# Fitting a nanobody to a C40 family peptidase

How can a binder grip a surface where oily side chains sit among charged groups and exposed backbone? This site on a C40 family peptidase from Enterobacterales poses that problem: covering nonpolar groups releases water, but any polar group buried with them needs a new partner.

Target sequence: MNDDILTHAKRCTPAESCGYVVKTAFETVYLPCENISAEPGMYFRMSPEDYIRASFLGEVVALVHSHPGDGGQPYLSTVDRTLQIQSGLDWWLVSDERIHKFRCVPHLTGRQFEHGVTD

Starting nanobody: EVQLVESGGGLVQPGGSLRLSCTTSTSISSLLLTGWYRQAPGKQRELVASINDLGFAFYADSMKGRFTISRDNARNTVFLEMNNLTTEDTAVYYCNAKRIRNRDSFEDYWGQGTQVTVSS

Computed backbone of the complex, before any changes:
């Protein structure tokens, strides 16, 4: 799964990759999605159809996207944070071939719990 | 440019219900966030509820359990169902839509507002 996420992010460079982590009855998988934004090197956007497809596979547990390029920022942007709070999902971010995990506390504060690097 | 037209406001008794509607001039599926804010006299505008293009709804804590936001993509319309209204819900209710401008900002669009008055 982590290798799939990192491989997808690398293939999409210089565009941001995006996708979902889905927990099925048997395993947790990465579902890569198309970045349909007007400026895919600057931000990502996913289709509602891709979310529907992910939700039919199982429980969507995280949204994944990348900040490509040399020294890509390992933090969520202001737009990212707004959308994360709105979604109530954990967001995972690929930066410098590492996966950074940002938990969403779906309660009032929008607090994020940091975060682990996974090989 | 995106035009937003609200309807459904009015006078209602305490404990009553209203349904607000907001119709957009562009496809609502192209708008990342849509929702409702309100402003009571002498107070700052505050978020009531929002819904994103994937259908995730978010509510301010004071509205939980009483208000429901929904959208109809085919009609380019966002709804706010308001139940168990109190005099403290008296305000002008504004429809808002957001489109991404860049990584760190949104373009905001606002309706003209619709008055909701809860009075005995």
């Amino acid at each position: 799964m982590n290798d799939d996420i990192l491989t997808h992010a690398k293939r999409c460079t210089p565009a941001e990759s995006c996708g979902y982590v889905v927990k099925t009855a048997f395993e947790t998988v990465y579902l890569p999605c198309e970045n349909i934004s007007a400026e895919p090197g600057m931000y990502f956007r996913m289709s509602p159809e891709d979310y529907i497809r992910a939700s039919f596979l199982g429980e969507v547990v995280a949204l994944v996207h990348s900040h490509p390029g040399d020294g890509g920022q390992p933090y969520l942007s202001t737009v990212d944070r707004t959308l994360q709070i709105q979604s109530g999902l954990d967001w995972w971010l690929v930066s410098d071939e590492r996966i950074h995990k940002f938990r969403c506390v779906p309660h009032l504060t929008g607090r994020q719990f940091e975060h682990g690097v996974t090989d | 440019e995106v035009q937003l037209v609200e309807s459904g406001g009015g006078l209602v008794q305490p404990g009553g219900s209203l349904r607000l509607s907001c119709t957009t001039s562009t496809s609502i599926s192209s708008l990342l966030l849509t929702g409702w804010y309100r402003q009571a006299p002498g107070k700052q505008r505050e978020l009531v509820a929002s819904i994103n293009d994937l259908g995730f709804a978010f509510y301010a804590d004071s509205m939980k359990g009483r208000f429901t936001i929904s959208r109809d993509n085919a009609r380019n319309t966002v709804f706010l169902e308001m139940n168990n209204l109190t005099t403290e819900d008296t305000a002008v209710y504004y429809c808002n839509a957001k489109r991404i401008r860049n990584r760190d900002s949104f373009e905001d669009y606002w309706g003209q507002g619709t008055q909701v008055t809860v009075s005995s």

Numbering runs sequentially along each chain and follows no antibody scheme. All structures and outcomes here are computed, and none has been confirmed by experiment. Each mutant is made from, and compared with, the best design so far, called the working design. All mutations are in the binder.

## 1. D to I at position 53

The binder's D53, in CDR2, forms a salt bridge with target R45. Does this mutation enhance affinity, reduce it or leave it alone?

It is predicted to enhance affinity, and I53 is carried forward. The pose shifts, and isoleucine packs against target R45 and L83. Covering leucine and the hydrocarbon stem of arginine may be worth more here than pairing charges.

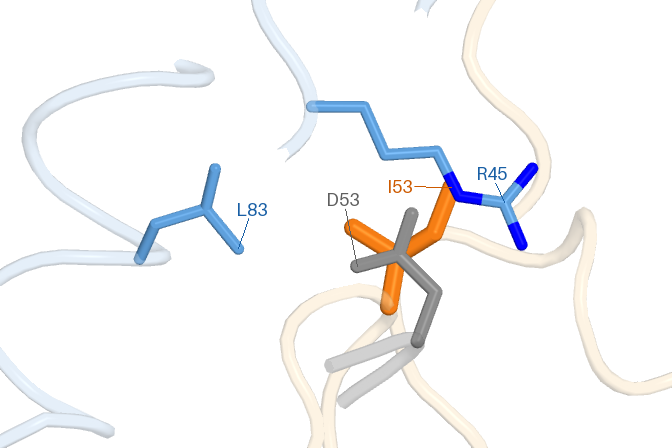
D to I at position 53 near target R45 and L83, with the old binder laid onto the new pose; close-ups show old side chains in gray, new ones in orange and target residues in blue. Here and below, any dashes link polar atoms that lie close in one sampled model; the description keeps to bonds found in a majority of the models.

## 2. Y to Q at position 59, D to H at position 104

The binder's Y59 has no steady target contact, while D104, in CDR3, hydrogen-bonds to target T78, including its backbone. Is the interaction likely to be reinforced?

No, it is likely to be badly undermined. No reliable pose emerges. Disturbing the bonds to T78 is a plausible cause, though the two mutations cannot be separated.

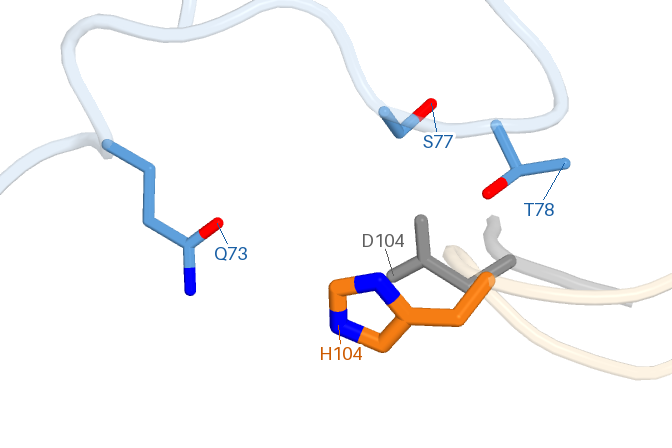
D to H at position 104, with target Q73, S77 and T78.

## 3. I to L at position 51, F to I at position 56

The binder's I51 makes no lasting contact, and F56 lies against target Y51, S87 and L89. How is binding affected?

Very positively, in the prediction, and both mutations join the working design. Binder L51 grazes target Q86, while I56 keeps Y51 and S87 and gains a backbone hydrogen bond with Q86. The smaller side chain may let CDR2 settle better, but either mutation could be responsible.

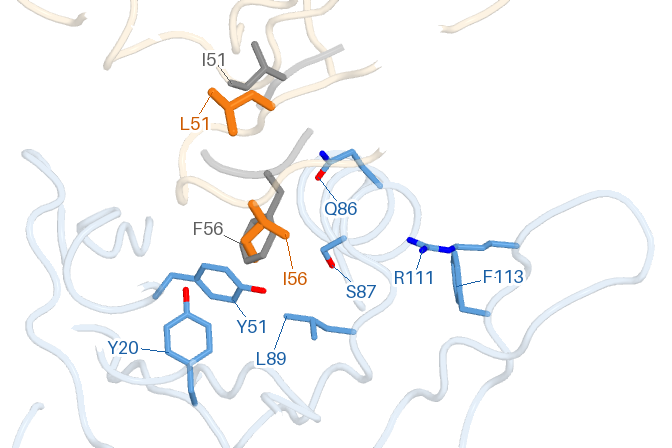
I to L at position 51 and F to I at position 56, with target residues including Y51, Q86, S87 and L89.

## 4. R to N at position 103

The binder's R103 forms a salt bridge with target E16, packs against Y43, and hydrogen-bonds to H67 and the M42 backbone. Its own backbone bonds to target S77 and V79. Gain, loss or no change?

A large predicted loss, with no dependable pose. Asparagine is short and neutral, so it probably cannot replace arginine's reach or charge.

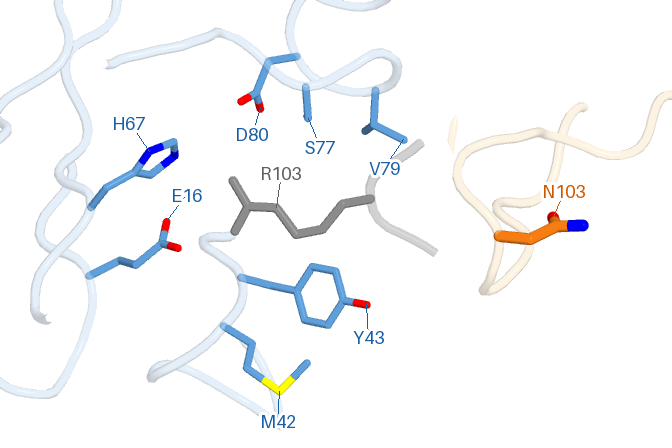
R to N at position 103, laid onto the earlier pose, with target residues including E16, M42, Y43 and H67.

## 5. L to N at position 54, I to F at position 56

The binder's L54 now packs against target F44 and M46. I56 touches target Y51 and S87 and bonds to Q86 through its backbone. Is this mutant enhancing, reducing or neutral?

It reduces predicted affinity. Binder N54 hydrogen-bonds to the target M46 backbone, and F56 adds contact with target Y20 and L89. These gains may not repay the lost leucine packing, although the restored phenylalanine could also be at fault.

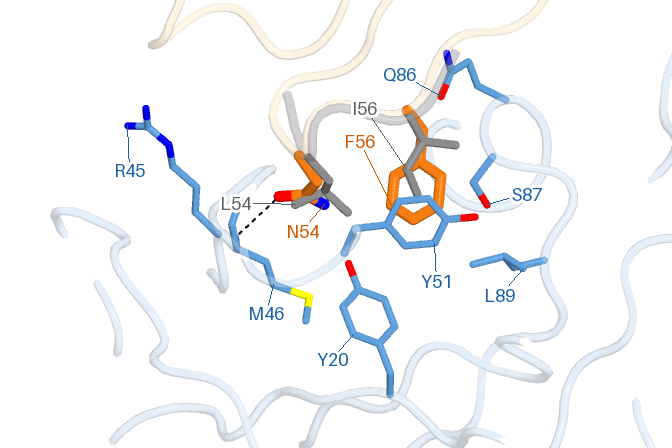
L to N at position 54 and I to F at position 56, with target residues including Y20, M46, Y51 and L89.

## 6. S to E at position 50, N to R at position 52

The binder's S50 and N52 both hydrogen-bond to target Q86, and N52 also packs against it and L83. Should this strengthen the interaction?

No, it is expected to weaken it greatly. The pose moves, binder E50 only brushes Q86, and R52 rests against it without bonding. Binder I56 loses its bond to Q86 too. Long, charged side chains seem to fit poorly where short polar ones were.

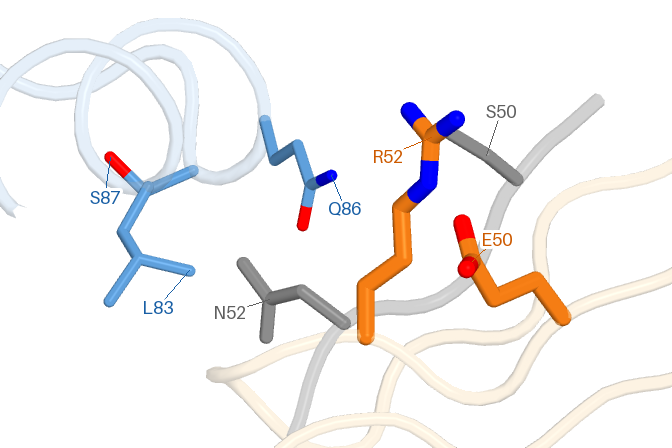
S to E at position 50 and N to R at position 52, with target L83, Q86 and S87.

## 7. L to S at position 32, G to Y at position 55

The binder's L32, in CDR1, covers target V79 and L83, while G55 skims target P48 and Y51. What happens to binding?

The predicted effect is strongly negative. Binder Y55 packs against target P48, but S32 scarcely reaches L83. Binder L33 and F106 pick up some of that surface. Losing the leucine or crowding the glycine position could each explain the result.

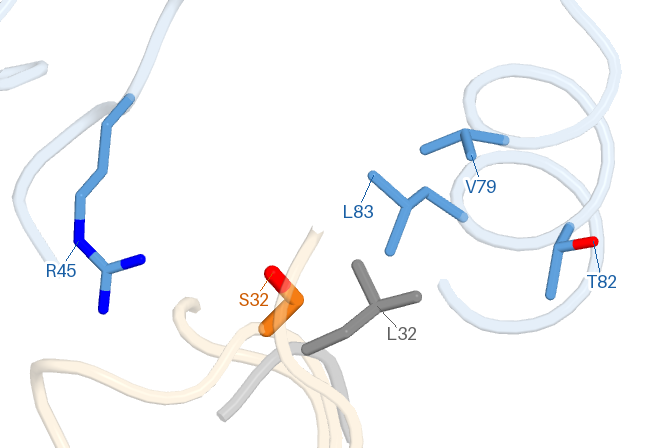
L to S at position 32, with target R45, V79, T82 and L83.

## 8. S to A at position 29, L to V at position 54

The binder's S29 lightly touches target R45, and L54 sits against target F44 and M46. Is this a gain, a loss or neither?

A heavy loss is predicted, and the pose is uncertain. Valine is nonpolar but shorter than leucine and may not reach the same patch. A contribution from the alanine remains possible.

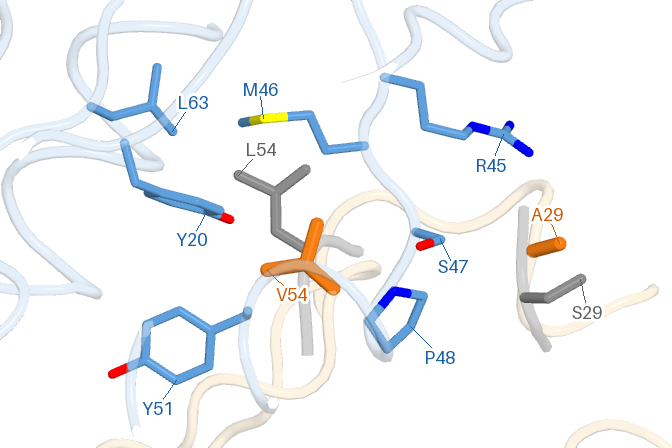
S to A at position 29 and L to V at position 54, laid onto the earlier pose, with target residues including R45, M46 and P48.

## 9. I to L at position 53

The binder's I53 now makes only glancing contact with target R45, M46, P48 and L83. Does its isomer raise, lower or preserve affinity?

It lowers predicted affinity. Binder L53 grazes only M46 and P48. Branching may matter, but such faint contacts explain little.

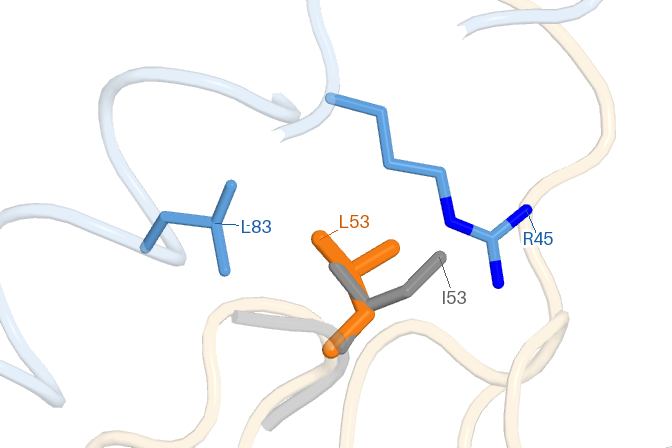
I to L at position 53, with target R45 and L83.

## 10. D to N at position 104

The binder's D104 hydrogen-bonds to target T78 and its backbone. Is an amide likely to reinforce the interaction?

No, it is likely to undermine it severely, leaving no trustworthy pose. Asparagine keeps the size but loses the charge and replaces an acceptor with a donor. This suggests that the carboxylate itself matters, which also fits the histidine mutant.

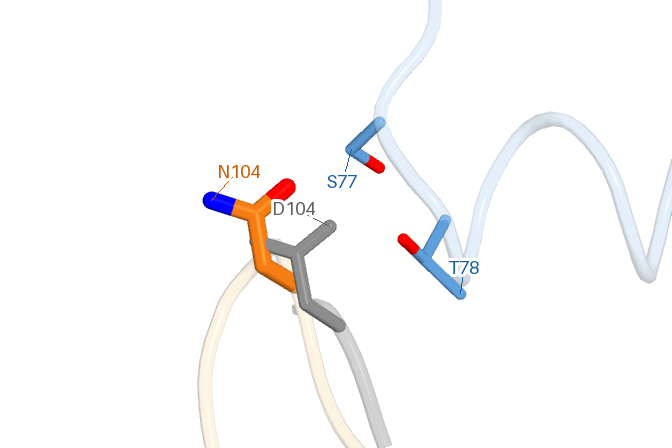
D to N at position 104, with target S77 and T78.

## 11. N to W at position 102

The binder's N102 just brushes target Y43 and V79. How does binding respond?

Very negatively, by prediction, and the binder has no convincing placement. The slight original contacts do not explain this; the bulky ring might disturb neighboring binder R103 and D104.

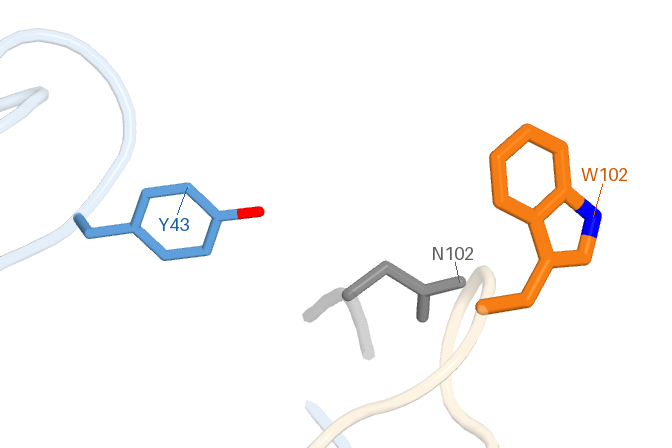
N to W at position 102, laid onto the earlier pose, with target Y43.

## 12. S to E at position 30, R to L at position 103

The binder's S30 grazes target R45, while R103 reaches target E16, M42, Y43 and H67 and bonds to S77 and V79. Gain, loss or no change?

A large computed loss, without a credible pose. Leucine cannot make arginine's polar side-chain contacts, a likely cause, though the glutamate's share is unknown.

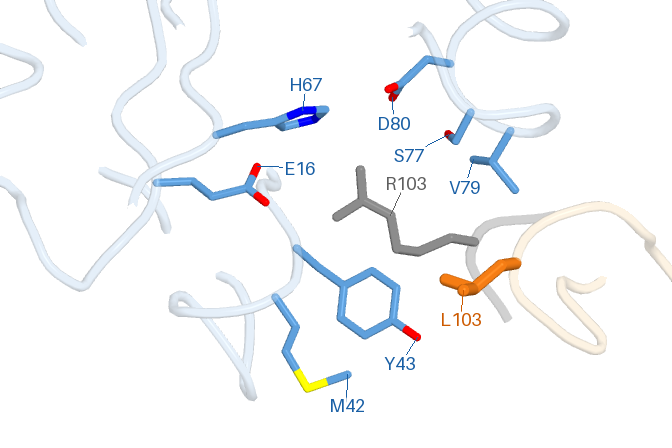
R to L at position 103, laid onto the earlier pose, with target residues including E16, M42, Y43 and H67.

## 13. L to D at position 54

The binder's L54 rests on target F44 and M46. Is aspartate enhancing, reducing or neutral?

It sharply reduces predicted affinity. In a shifted pose, binder D54 forms a salt bridge with target R45 and touches P48, while binder S50 loses its bond to target Q86. The charge pair apparently cannot make up for leaving the nonpolar patch.

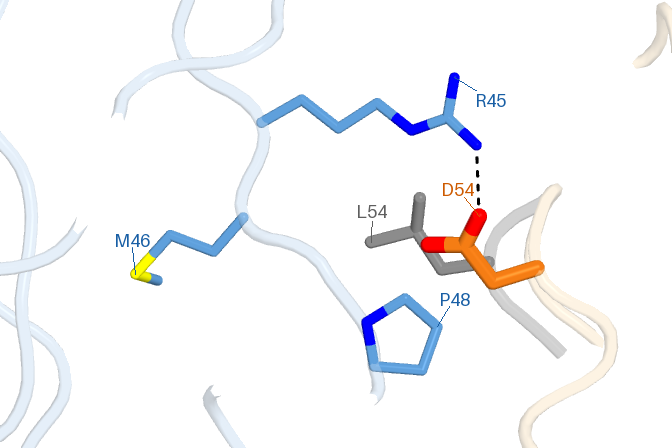
L to D at position 54, with the old binder laid onto the new pose, beside target R45, M46 and P48.

## 14. L to W at position 54, R to K at position 103

The binder's L54 contacts target F44 and M46, and R103 holds its network around target E16. Is a firmer interaction likely?

No, a much weaker one is expected. The pose shifts, and binder W54 extends to target L63, L83 and W91. K103 keeps the backbone bonds but loses the links to target E16 and H67. Tryptophan may be too large, or positive charge alone may not replace arginine.

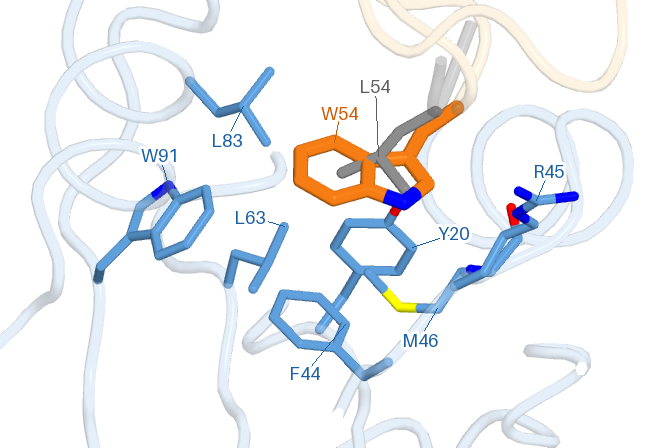
L to W at position 54, with target residues including F44, M46, L63, L83 and W91.

## 15. L to G at position 54, I to L at position 56

The binder's L54 packs against target F44 and M46, and I56 against target Y51 and S87. How is binding affected?

Very negatively in the model, which finds no settled pose. Glycine removes the packing side chain and may loosen the loop. The effect of L56 cannot be isolated.

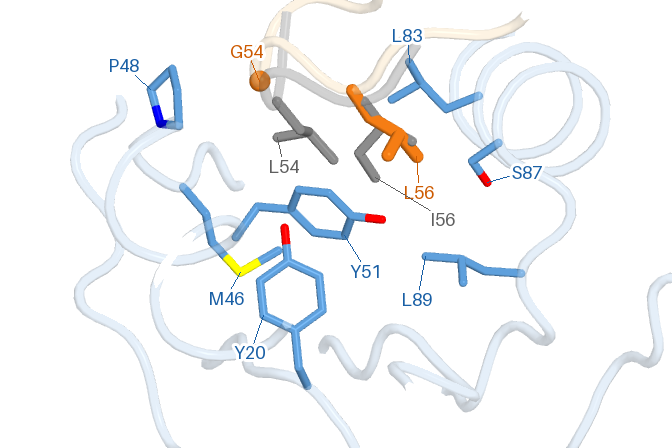
L to G at position 54 and I to L at position 56, laid onto the earlier pose, with target residues including M46, Y51 and S87.

## 16. F to Y at position 106

The binder's F106, in CDR3, leans on target T82. Gain, loss or no change?

Essentially no predicted change, so F106 stays. The pose shifts, yet tyrosine still meets T82, and its hydroxyl seems to add little.

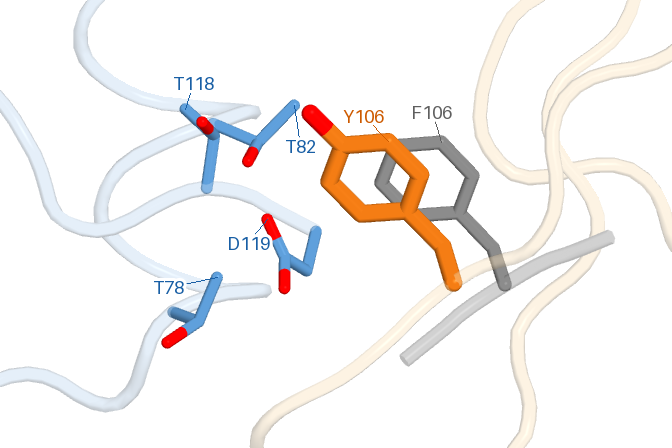
F to Y at position 106, with target residues including T78 and T82.

## 17. A to Y at position 57, F to N at position 58

The binder's A57 grazes target Q86, and F58 packs against target Q86 and R111. Does affinity rise, fall or hold?

It is predicted to rise, and both mutations are kept. Binder Y57 still only grazes Q86, while N58 packs against it and hydrogen-bonds to its backbone. Binder D104 also gains a backbone bond to target T78. The added bonds may help, but neither mutation is tested alone.

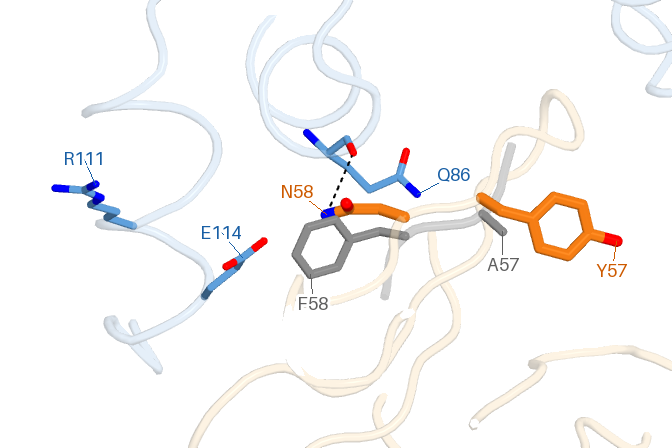
A to Y at position 57 and F to N at position 58, with target Q86, R111 and E114.

## 18. S to G at position 50, N to D at position 96

The binder's S50 hydrogen-bonds to target Q86, and N96 has no steady contact. Is the interaction likely to be reinforced?

No, it is likely undermined. Neither new residue holds onto the target, although binder N58 gains a bond to Q86. Losing the serine hydroxyl may be the cost, or the new charge may unsettle the binder.

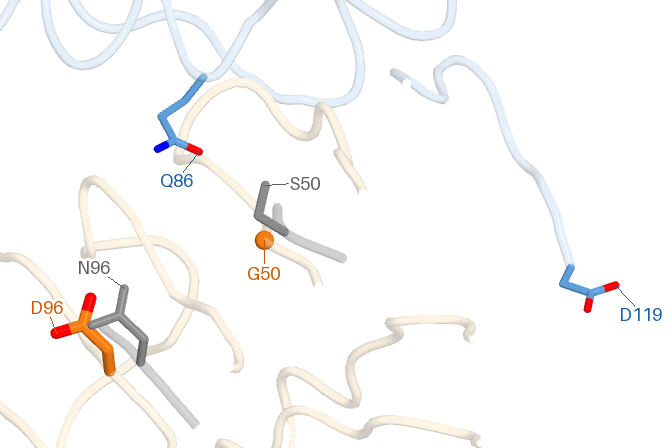
S to G at position 50 and N to D at position 96, with target Q86 and D119.

## What does this target want from a binder?

The best design is mutant 17, predicted to bind far better than the start, with a confidently modelled interface. It carries L51, I53, I56, Y57 and N58.

Final nanobody: EVQLVESGGGLVQPGGSLRLSCTTSTSISSLLLTGWYRQAPGKQRELVASLNILGIYNYADSMKGRFTISRDNARNTVFLEMNNLTTEDTAVYYCNAKRIRNRDSFEDYWGQGTQVTVSS

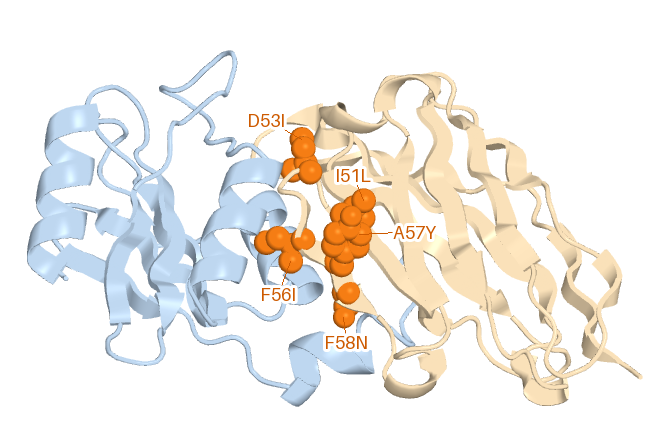
The final complex, with the target in pale blue, the binder in pale orange and side chains that differ from the start as orange spheres.

The predictions favor medium-sized aliphatic side chains on the target's nonpolar surfaces: binder L32 on V79 and L83, I53 on R45, L54 on F44 and M46, and I56 on Y51 and S87. Around target Q86, they favor short polar partners at binder positions 50, 52 and 58. Support for positions 32, 50, 52, 56 and 58 comes only from paired mutations.

In CDR3, they favor binder R103, whose final contacts are with target Y43, S77 and V79, and D104 beside target T78. Either F or Y serves at binder position 106.

They disfavor acids aimed at target R45 from binder positions 53 or 54, long charged residues beside target Q86, and tryptophan at binder position 102. Even conservative swaps, such as I to L at 53 or D to N at 104, cost predicted affinity.